# What does this DUF6415 protein want from a minibinder?

The residue to understand first is a leucine on one of the target's helices: much of the binder's greasy surface gathers around it, while charged target residues ring the edges. The target is a DUF6415 family natural product biosynthesis protein from Streptomyces, and the sequence here may be one domain of it. The binder is a 65-residue minibinder.

All structures and outcomes below are computed predictions, not measurements, and only experiments could confirm them.

Target sequence: MIPQTSYERSPLPRTEILDTARRALDGDALSADEARELVRLLRVHVGLLVPRVEELARSLPAGEQGRCLALASVEEAQRKLRAGPTAGIGPERRVQQLARMCRALVFHEEELRRARTRTLST

Starting binder: DIVKEMLKLIKKLMKPVKSRDGKSKPAKKFLKRMKKAVKKADKKGDDDELKEILKYLMIFAYVML

The predicted pose of the binder on its target:
């Protein structure tokens, strides 16, 4: 298990990010206040993950299959962050979109770190 | 027919990619790659590769929805 608080990077722990995303996706009945708070937290989490995933992806050869998907996810995450809270969808749907994005970005980070380790060892 | 369903999913996902951004080069490149990979894996009978492609397609769908 990779330490969550290496001195090279000390962002929010992966487990906390995934726990927030799981709670957001688990419940259907959020109050308006709960939804607004989850949107705020999830946007912070997405914003922290995006540069990490992009840096990892760009450190890999262009032929690496996971690279292209990760960059597509980064671009979509940036679009979702720019859309703002008044983009015509309700807060519950926005919570779900951002929670799914967090889960996807965590998956990309883990996959790309493994790929980078293989590339350096080869 | 899993291959048919995977190709339908790629076509369905390409629609928002083309309409939303017009310049979403990474997403378009990914879907074109997956379409080629599905056809190649199908021709070779490589079910493990098809499962890997499906995993990536499901993650992409999560991102787009």
């Amino acid at each position: 298990m990779i330490p969550q608080t290496s001195y090279e990077r000390s962002p929010l722990p992966r487990t906390e990010i995934l726990d927030t995303a799981r709670r957001a996706l688990d419940g259907d009945a959020l109050s308006a206040d709960e939804a607004r708070e989850l949107v705020r937290l999830l946007r912070v989490h997405v914003g922290l993950l995006v540069p990490r995933v992009e840096e990892l992806a760009r450190s890999l050869p262009a032929g690496e299959q996971g690279r292209c998907l990760a960059l597509a996810s980064v671009e979509e995450a940036q679009r979702k962050l720019r859309a703002g809270p008044t983009a015509g969808i309700g807060p519950e749907r926005r919570v779900q979109q951002l929670a799914r994005m967090c889960r996807a970005l965590v998956f990309h980070e883990e996959e790309l770190r493994r790929a980078r380790t293989r590339t350096l060892s080869t | 027919d899993i291959v048919k369903e995977m190709l339908k999913l790629i076509k369905k996902l390409m629609k928002p990619v083309k309409s939303r951004d017009g310049k979403s080069k990474p997403a378009k490149k990914f879907l074109k790659r997956m379409k080629k990979a599905v056809k190649k894996a199908d021709k070779k009978g490589d079910d493990d590769e098809l499962k890997e492609i499906l995993k990536y397609l499901m993650i992409f769908a999560y991102v787009m929805l």

That leucine is the target's L69. In the starting design, the binder's F30 (helix 2) and Y56, I59 and F60 (helix 3) all pack against it. Next door, the binder's K29 covers the target's C68. Further along, the binder's P26 lies over the target's L71, A72 and E75, and its R20 forms a salt bridge with the target's E76. At the binder's C-terminal end, Y62, V63 and L65 reach toward the target's R100 and its surroundings.

Each mutant below is built on the working design of the moment and compared with it.

## Helix 1 and the edge near C68

The first mutant carries M6→I, in the binder's helix 1. The modelled interface stays level, and the working design is kept. Neither M6 nor I6 has a steady contact with the target, so this trades one nonpolar side chain for another away from the interface. It probably matters little to binding for that reason.

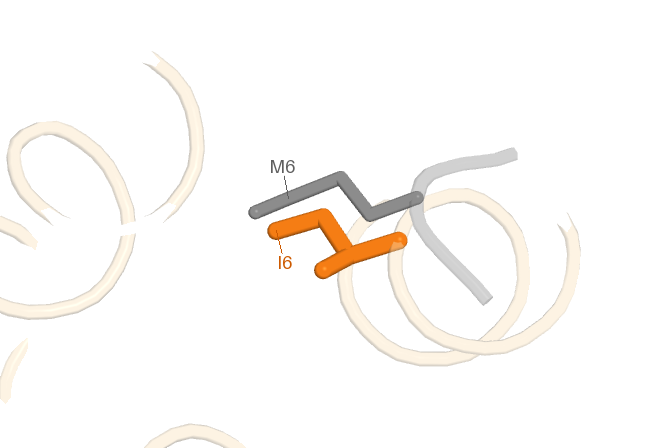
Close-up of M6→I, with the old side chain in gray and the new one in orange; no target residue (these would be blue) is close enough to be drawn. In every panel, a dashed line is a polar contact in that particular model; the description keeps to bonds found in a majority of the models.

Next comes R33→I, in the binder's helix 2. Again the modelled interface neither gains nor loses noticeably, so R33 stays. The arginine only grazes the target's A62, G63 and C68, and the isoleucine keeps just a light touch on C68. With so little contact to begin with, there is probably little to lose.

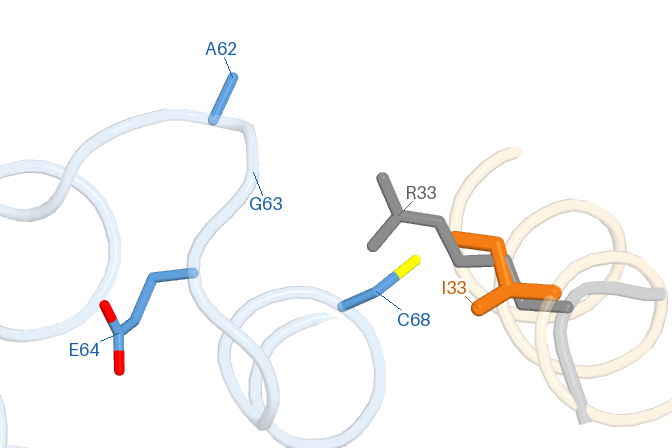
Close-up of R33→I, with the target's A62, G63, E64 and C68.

## The start of helix 2 and the C-terminal end

This mutant has two mutations, P26→E at the start of the binder's helix 2 and M64→Y near the end of helix 3. The modelled interface improves, and both are carried forward. E26 still packs on the target's L71, A72 and E75, and its backbone now hydrogen-bonds to E75, as do the backbones of its neighbours K25 and A27. Y64 stays against the target's E76, as M64 did. Proline's ring constrains the backbone, so removing it may let this stretch settle against E75. Attraction between charges is not the explanation, since E26 and E75 are both acidic. The pair was changed together, so this mutant alone cannot say which mutation earns the gain.

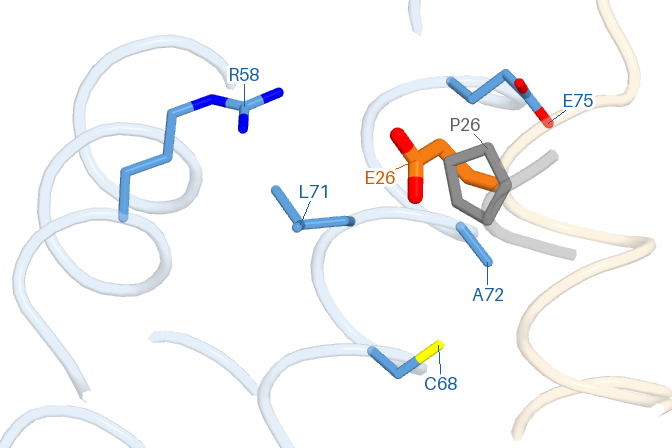
Close-up of P26→E, with the target's R58, C68, L71, A72 and E75.

R33→V returns to the middle of helix 2. The modelled interface is essentially unchanged, and the arginine remains. In this working design R33 is better engaged than before: its side chain hydrogen-bonds to the backbone of the target's A62 and packs on C68. Valine gives up the hydrogen bond and only brushes C68. The prediction shows no clear penalty, which suggests that the arginine's contacts contribute little overall.

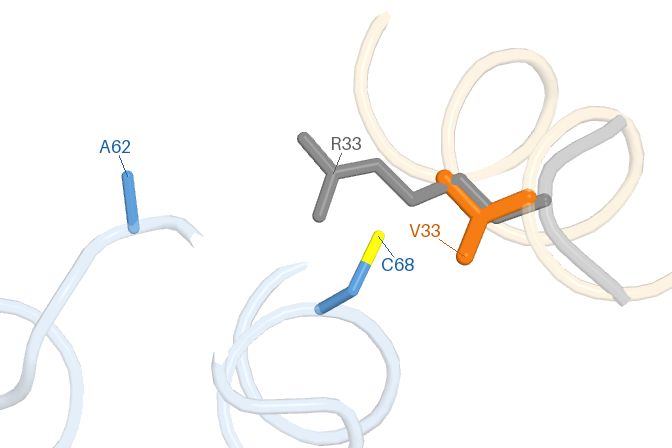
Close-up of R33→V, with the target's A62 and C68.

L65→S changes the binder's last residue. The modelled interface improves, and S65 joins the working design. L65 scarcely meets the target's R100, whereas S65 hydrogen-bonds to it through both backbone and side chain. Nearby, the binder's V63 also gains packing on the target's S73. A small polar residue plausibly suits a charged arginine better than a greasy leucine does.

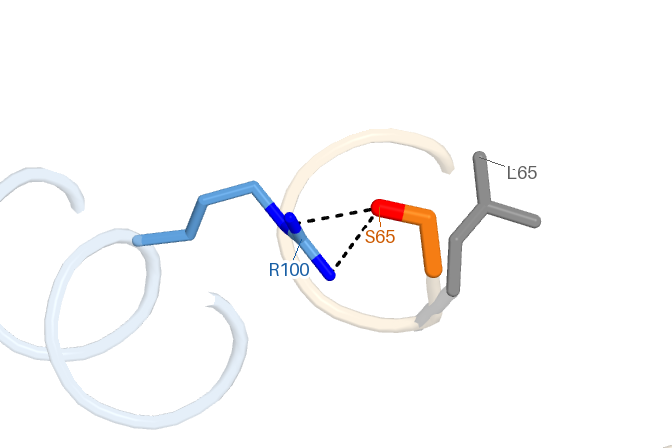
Close-up of L65→S, with the target's R100.

## Around L69, and back to positions 33 and 64

Two mutations arrive together here: A27→F in the binder's helix 2 and F60→D in helix 3. The modelled interface deteriorates sharply, and both are dropped. Beforehand, A27's backbone hydrogen-bonds to the target's E75, and F60 packs on L69. Afterwards the model offers no placement reliable enough to read contacts from. An acidic side chain is a poor match for a leucine, and phenylalanine is far bulkier than alanine, so either could be responsible. This mutant cannot separate them.

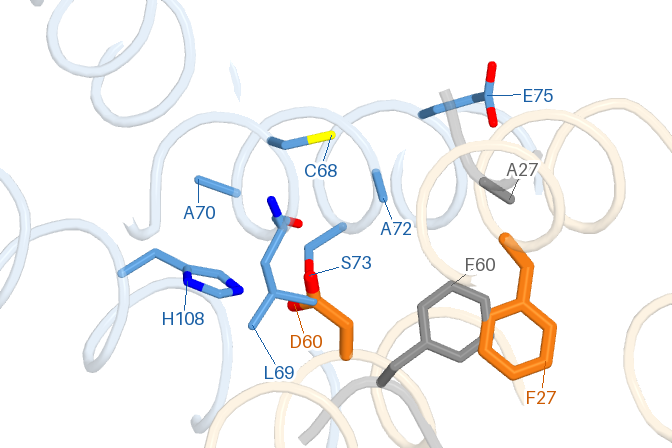
Close-up of A27→F and F60→D, laid onto the earlier design's pose, with the target's C68, L69, A70, A72, S73, E75 and H108.

R33→V is tried again, now with S65 in place. The modelled interface holds steady once more, and R33 is retained. As before, the hydrogen bond to the backbone of A62 disappears and the packing on C68 thins out. Elsewhere the binder's M34 and E49 pick up contacts with the target's Q65, which may help offset the loss.

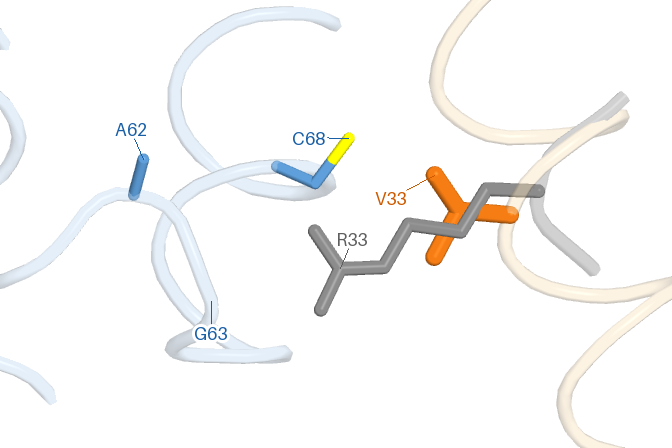
Close-up of R33→V in the working design that carries S65, with the target's A62, G63 and C68.

Y64→M puts the starting residue back at position 64. The modelled interface improves, and M64 is carried forward alongside E26 and S65. Both side chains pack on the target's E76, but the tyrosine also hydrogen-bonds to the backbone of A72, and methionine gives that up. The listed contacts therefore do not explain the gain; if anything, they point the other way. The comparison does show that tyrosine is not the preferred residue here, at least with S65 present. That makes P26→E the likelier source of the earlier paired gain, although it was never tested alone.

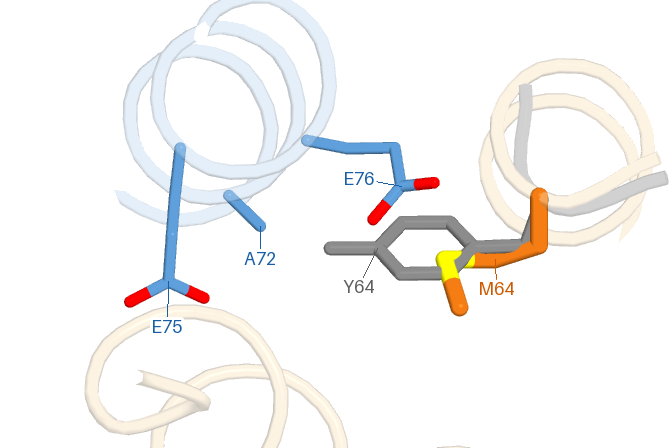
Close-up of Y64→M, with the target's A72, E75 and E76.

With R33→K, the modelled interface shows no meaningful shift, and the arginine stays in place. Both side chains pack on the target's C68. They are also both long and positively charged, so a similar result is unsurprising.

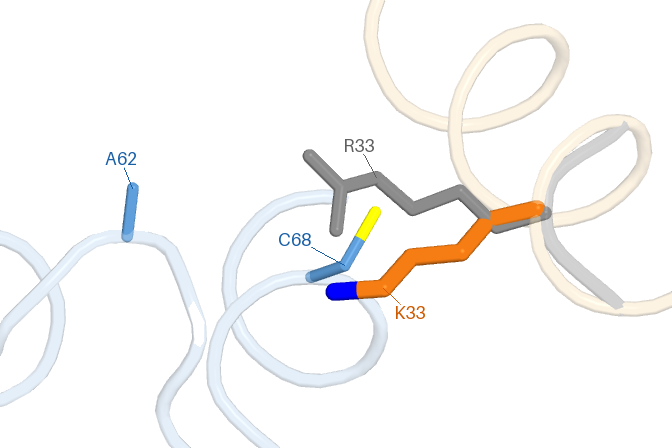
Close-up of R33→K, with the target's A62 and C68.

## The loop facing E75 and R79

The next mutant pairs K23→Y, in the loop before the binder's helix 2, with K25→I at the helix's start. The modelled interface comes out even, and neither is adopted. K23 sits only loosely by the target's E75 and R79, while Y23 turns to R82, packing on it and hydrogen-bonding to it. K25 touches E75 through its backbone, and I25 does the same. A contact made by the backbone can survive a change of side chain, which may be why the isoleucine is tolerated.

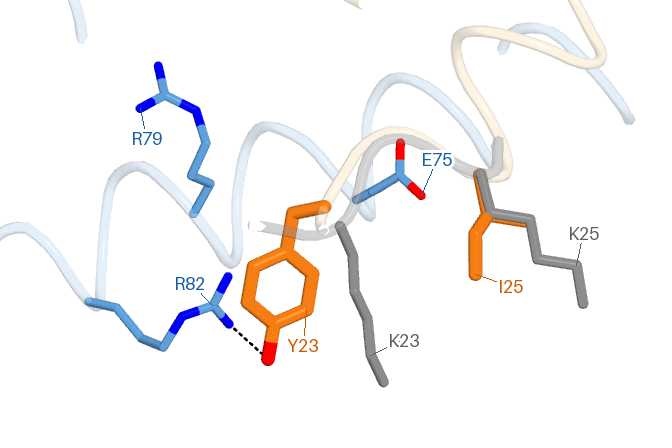
Close-up of K23→Y and K25→I, with the target's E75, R79 and R82.

K23→N tests the same loop position with a smaller polar residue. The modelled interface is about as good as before, and K23 stays. The asparagine hydrogen-bonds to the target's E75, and its backbone does so to R79, where the lysine had only loose contact. These extra polar contacts bring no visible benefit, and the contacts alone do not say why.

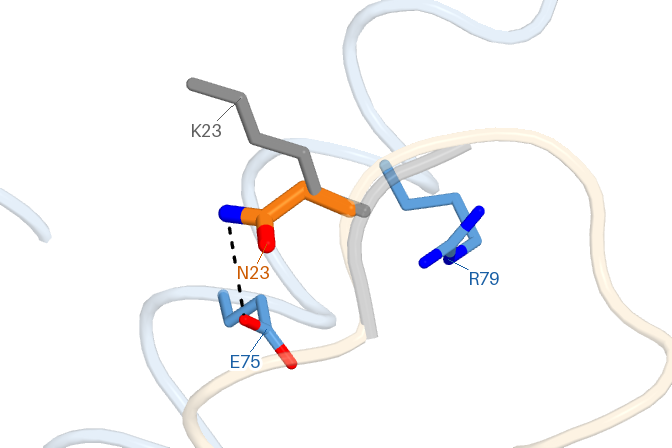
Close-up of K23→N, with the target's E75 and R79.

## L69 again, then the charged rim

F60→D now appears on its own. The modelled interface deteriorates sharply, and F60 is kept. The phenylalanine packs on the target's L69 and A72; with aspartate, the model again gives no placement worth interpreting. Putting a negative charge where a nonpolar ring meets leucine and alanine is the likely problem. This single mutation is enough to cause the collapse, so A27→F remains unjudged.

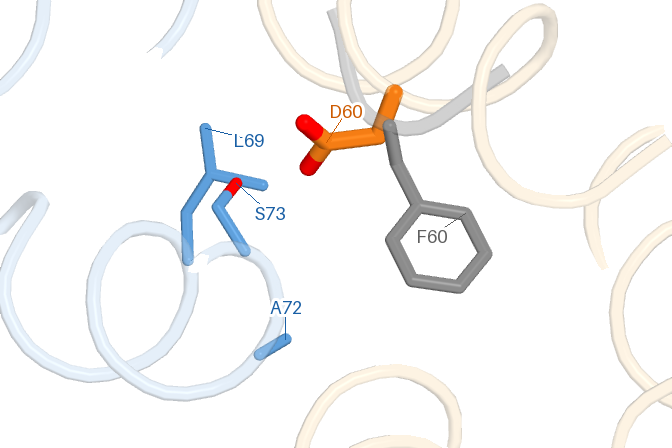
Close-up of F60→D, laid onto the earlier design's pose, with the target's L69, A72 and S73.

R20→F in the loop and F30→S in helix 2 are made together. The modelled interface deteriorates sharply, and both are rejected. F20 keeps its packing on the target's R79 but loses R20's salt bridges with E75 and E76. S30 hydrogen-bonds to the backbone of C68 and L69, yet no longer packs on C68. The binder's R33 and I59 also lose packing, on C68 and L69 respectively. Serine is probably too small and polar to fill phenylalanine's place, but R20→F could share the blame.

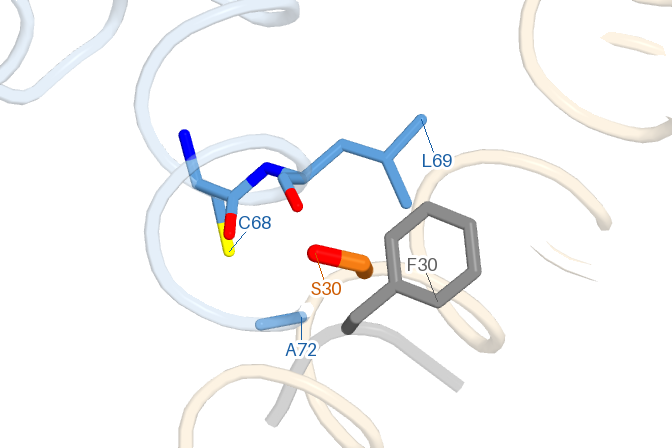
Close-up of F30→S, with the target's C68, L69 and A72.

For S24→N, in the same loop as R20, the modelled interface barely moves, and the serine stays. S24 lies loosely beside the target's E75 and R79, while N24 hydrogen-bonds to R79. One polar residue replaces another at the rim, and the added bond seems to count for little.

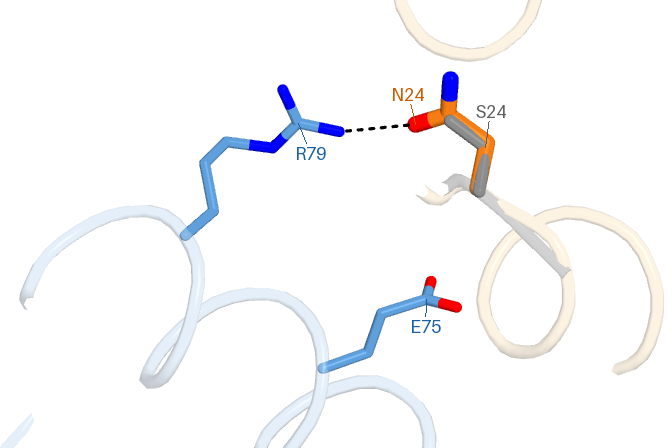
Close-up of S24→N, with the target's E75 and R79.

E49→H and Y62→Q both fall in the binder's helix 3. The modelled interface remains on a par, and neither is taken up. Residue 49 only skims the target's Q65 in either form. Y62 packs on R100 and R103 and hydrogen-bonds to R103; Q62 keeps only the packing on R100. Meanwhile the backbone of S65 gains a hydrogen bond to Q97, which may compensate in part.

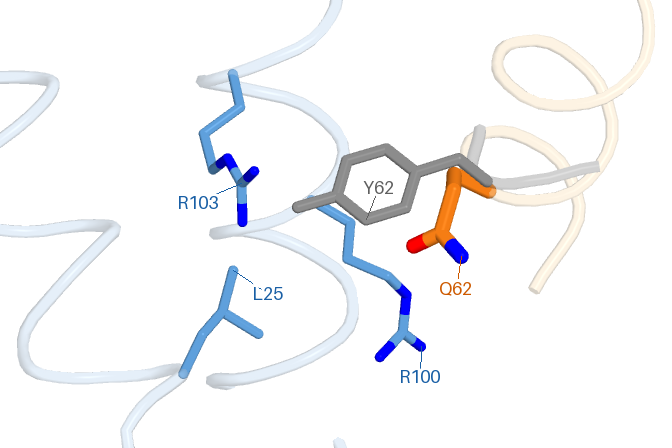
Close-up of Y62→Q, with the target's L25, R100 and R103.

R20→L isolates the loss of the arginine's charge. The modelled interface is much the same, and R20 remains. The leucine gives up the salt bridges with E75 and E76 but still packs on R79. R20 also sits close to R79, a like charge, so the arginine's attraction and repulsion may partly cancel. This makes F30→S the stronger suspect in the earlier pair, though phenylalanine at position 20 was never tested alone.

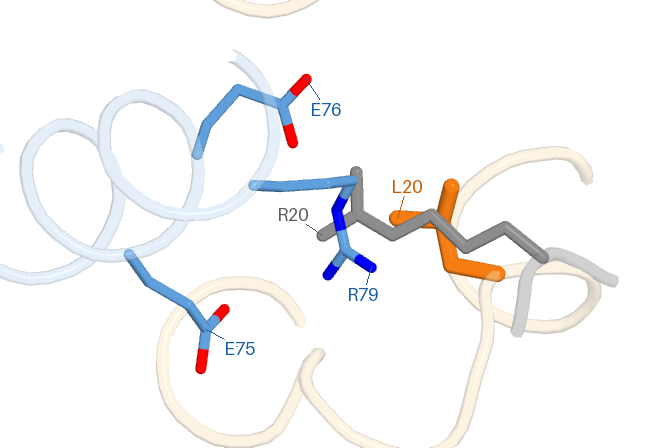
Close-up of R20→L, with the target's E75, E76 and R79.

## What the site asks for

The overall best is the working design with E26, M64 and S65, which differs from the start only by P26→E and L65→S. Its modelled interface is far better than the starting one.

Final binder: DIVKEMLKLIKKLMKPVKSRDGKSKEAKKFLKRMKKAVKKADKKGDDDELKEILKYLMIFAYVMS

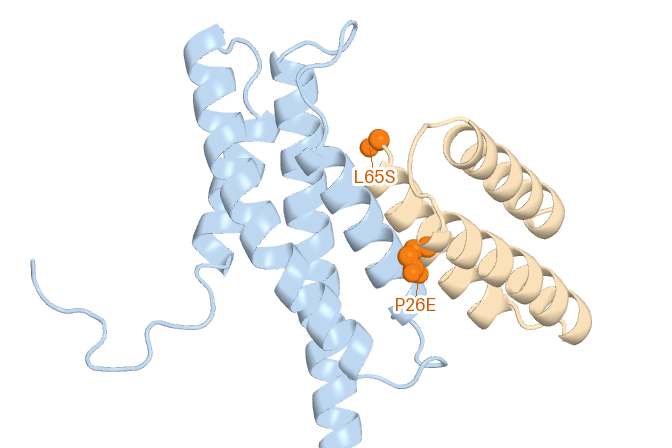
The whole final complex, with the target in pale blue, the binder in pale orange, and the side chains that differ from the start as orange spheres.

The predictions favor building around L69. Position 60 needs a nonpolar side chain such as phenylalanine, and aspartate there is the clearest thing to avoid. Position 30 also appears to want a large nonpolar residue, although serine was tested there only alongside R20→F. Y56 and I59 complete this greasy contact, but no mutation probes them.

At the start of helix 2, glutamate looks preferable to proline at position 26, with the backbones of residues 25 to 27 meeting the target's E75. A bulky residue at position 27 is a risk that remains unresolved. At the C-terminal end, a small polar serine at position 65 suits R100 better than leucine, and methionine is favored over tyrosine at 64.

The rim is more forgiving. Position 33 accepts arginine, lysine, valine or isoleucine, and positions 20, 23 and 24 each tolerate at least one substitution with little predicted change. An extra hydrogen bond there is a weak reason to choose a mutation; protecting the nonpolar contact with L69 is a much stronger one.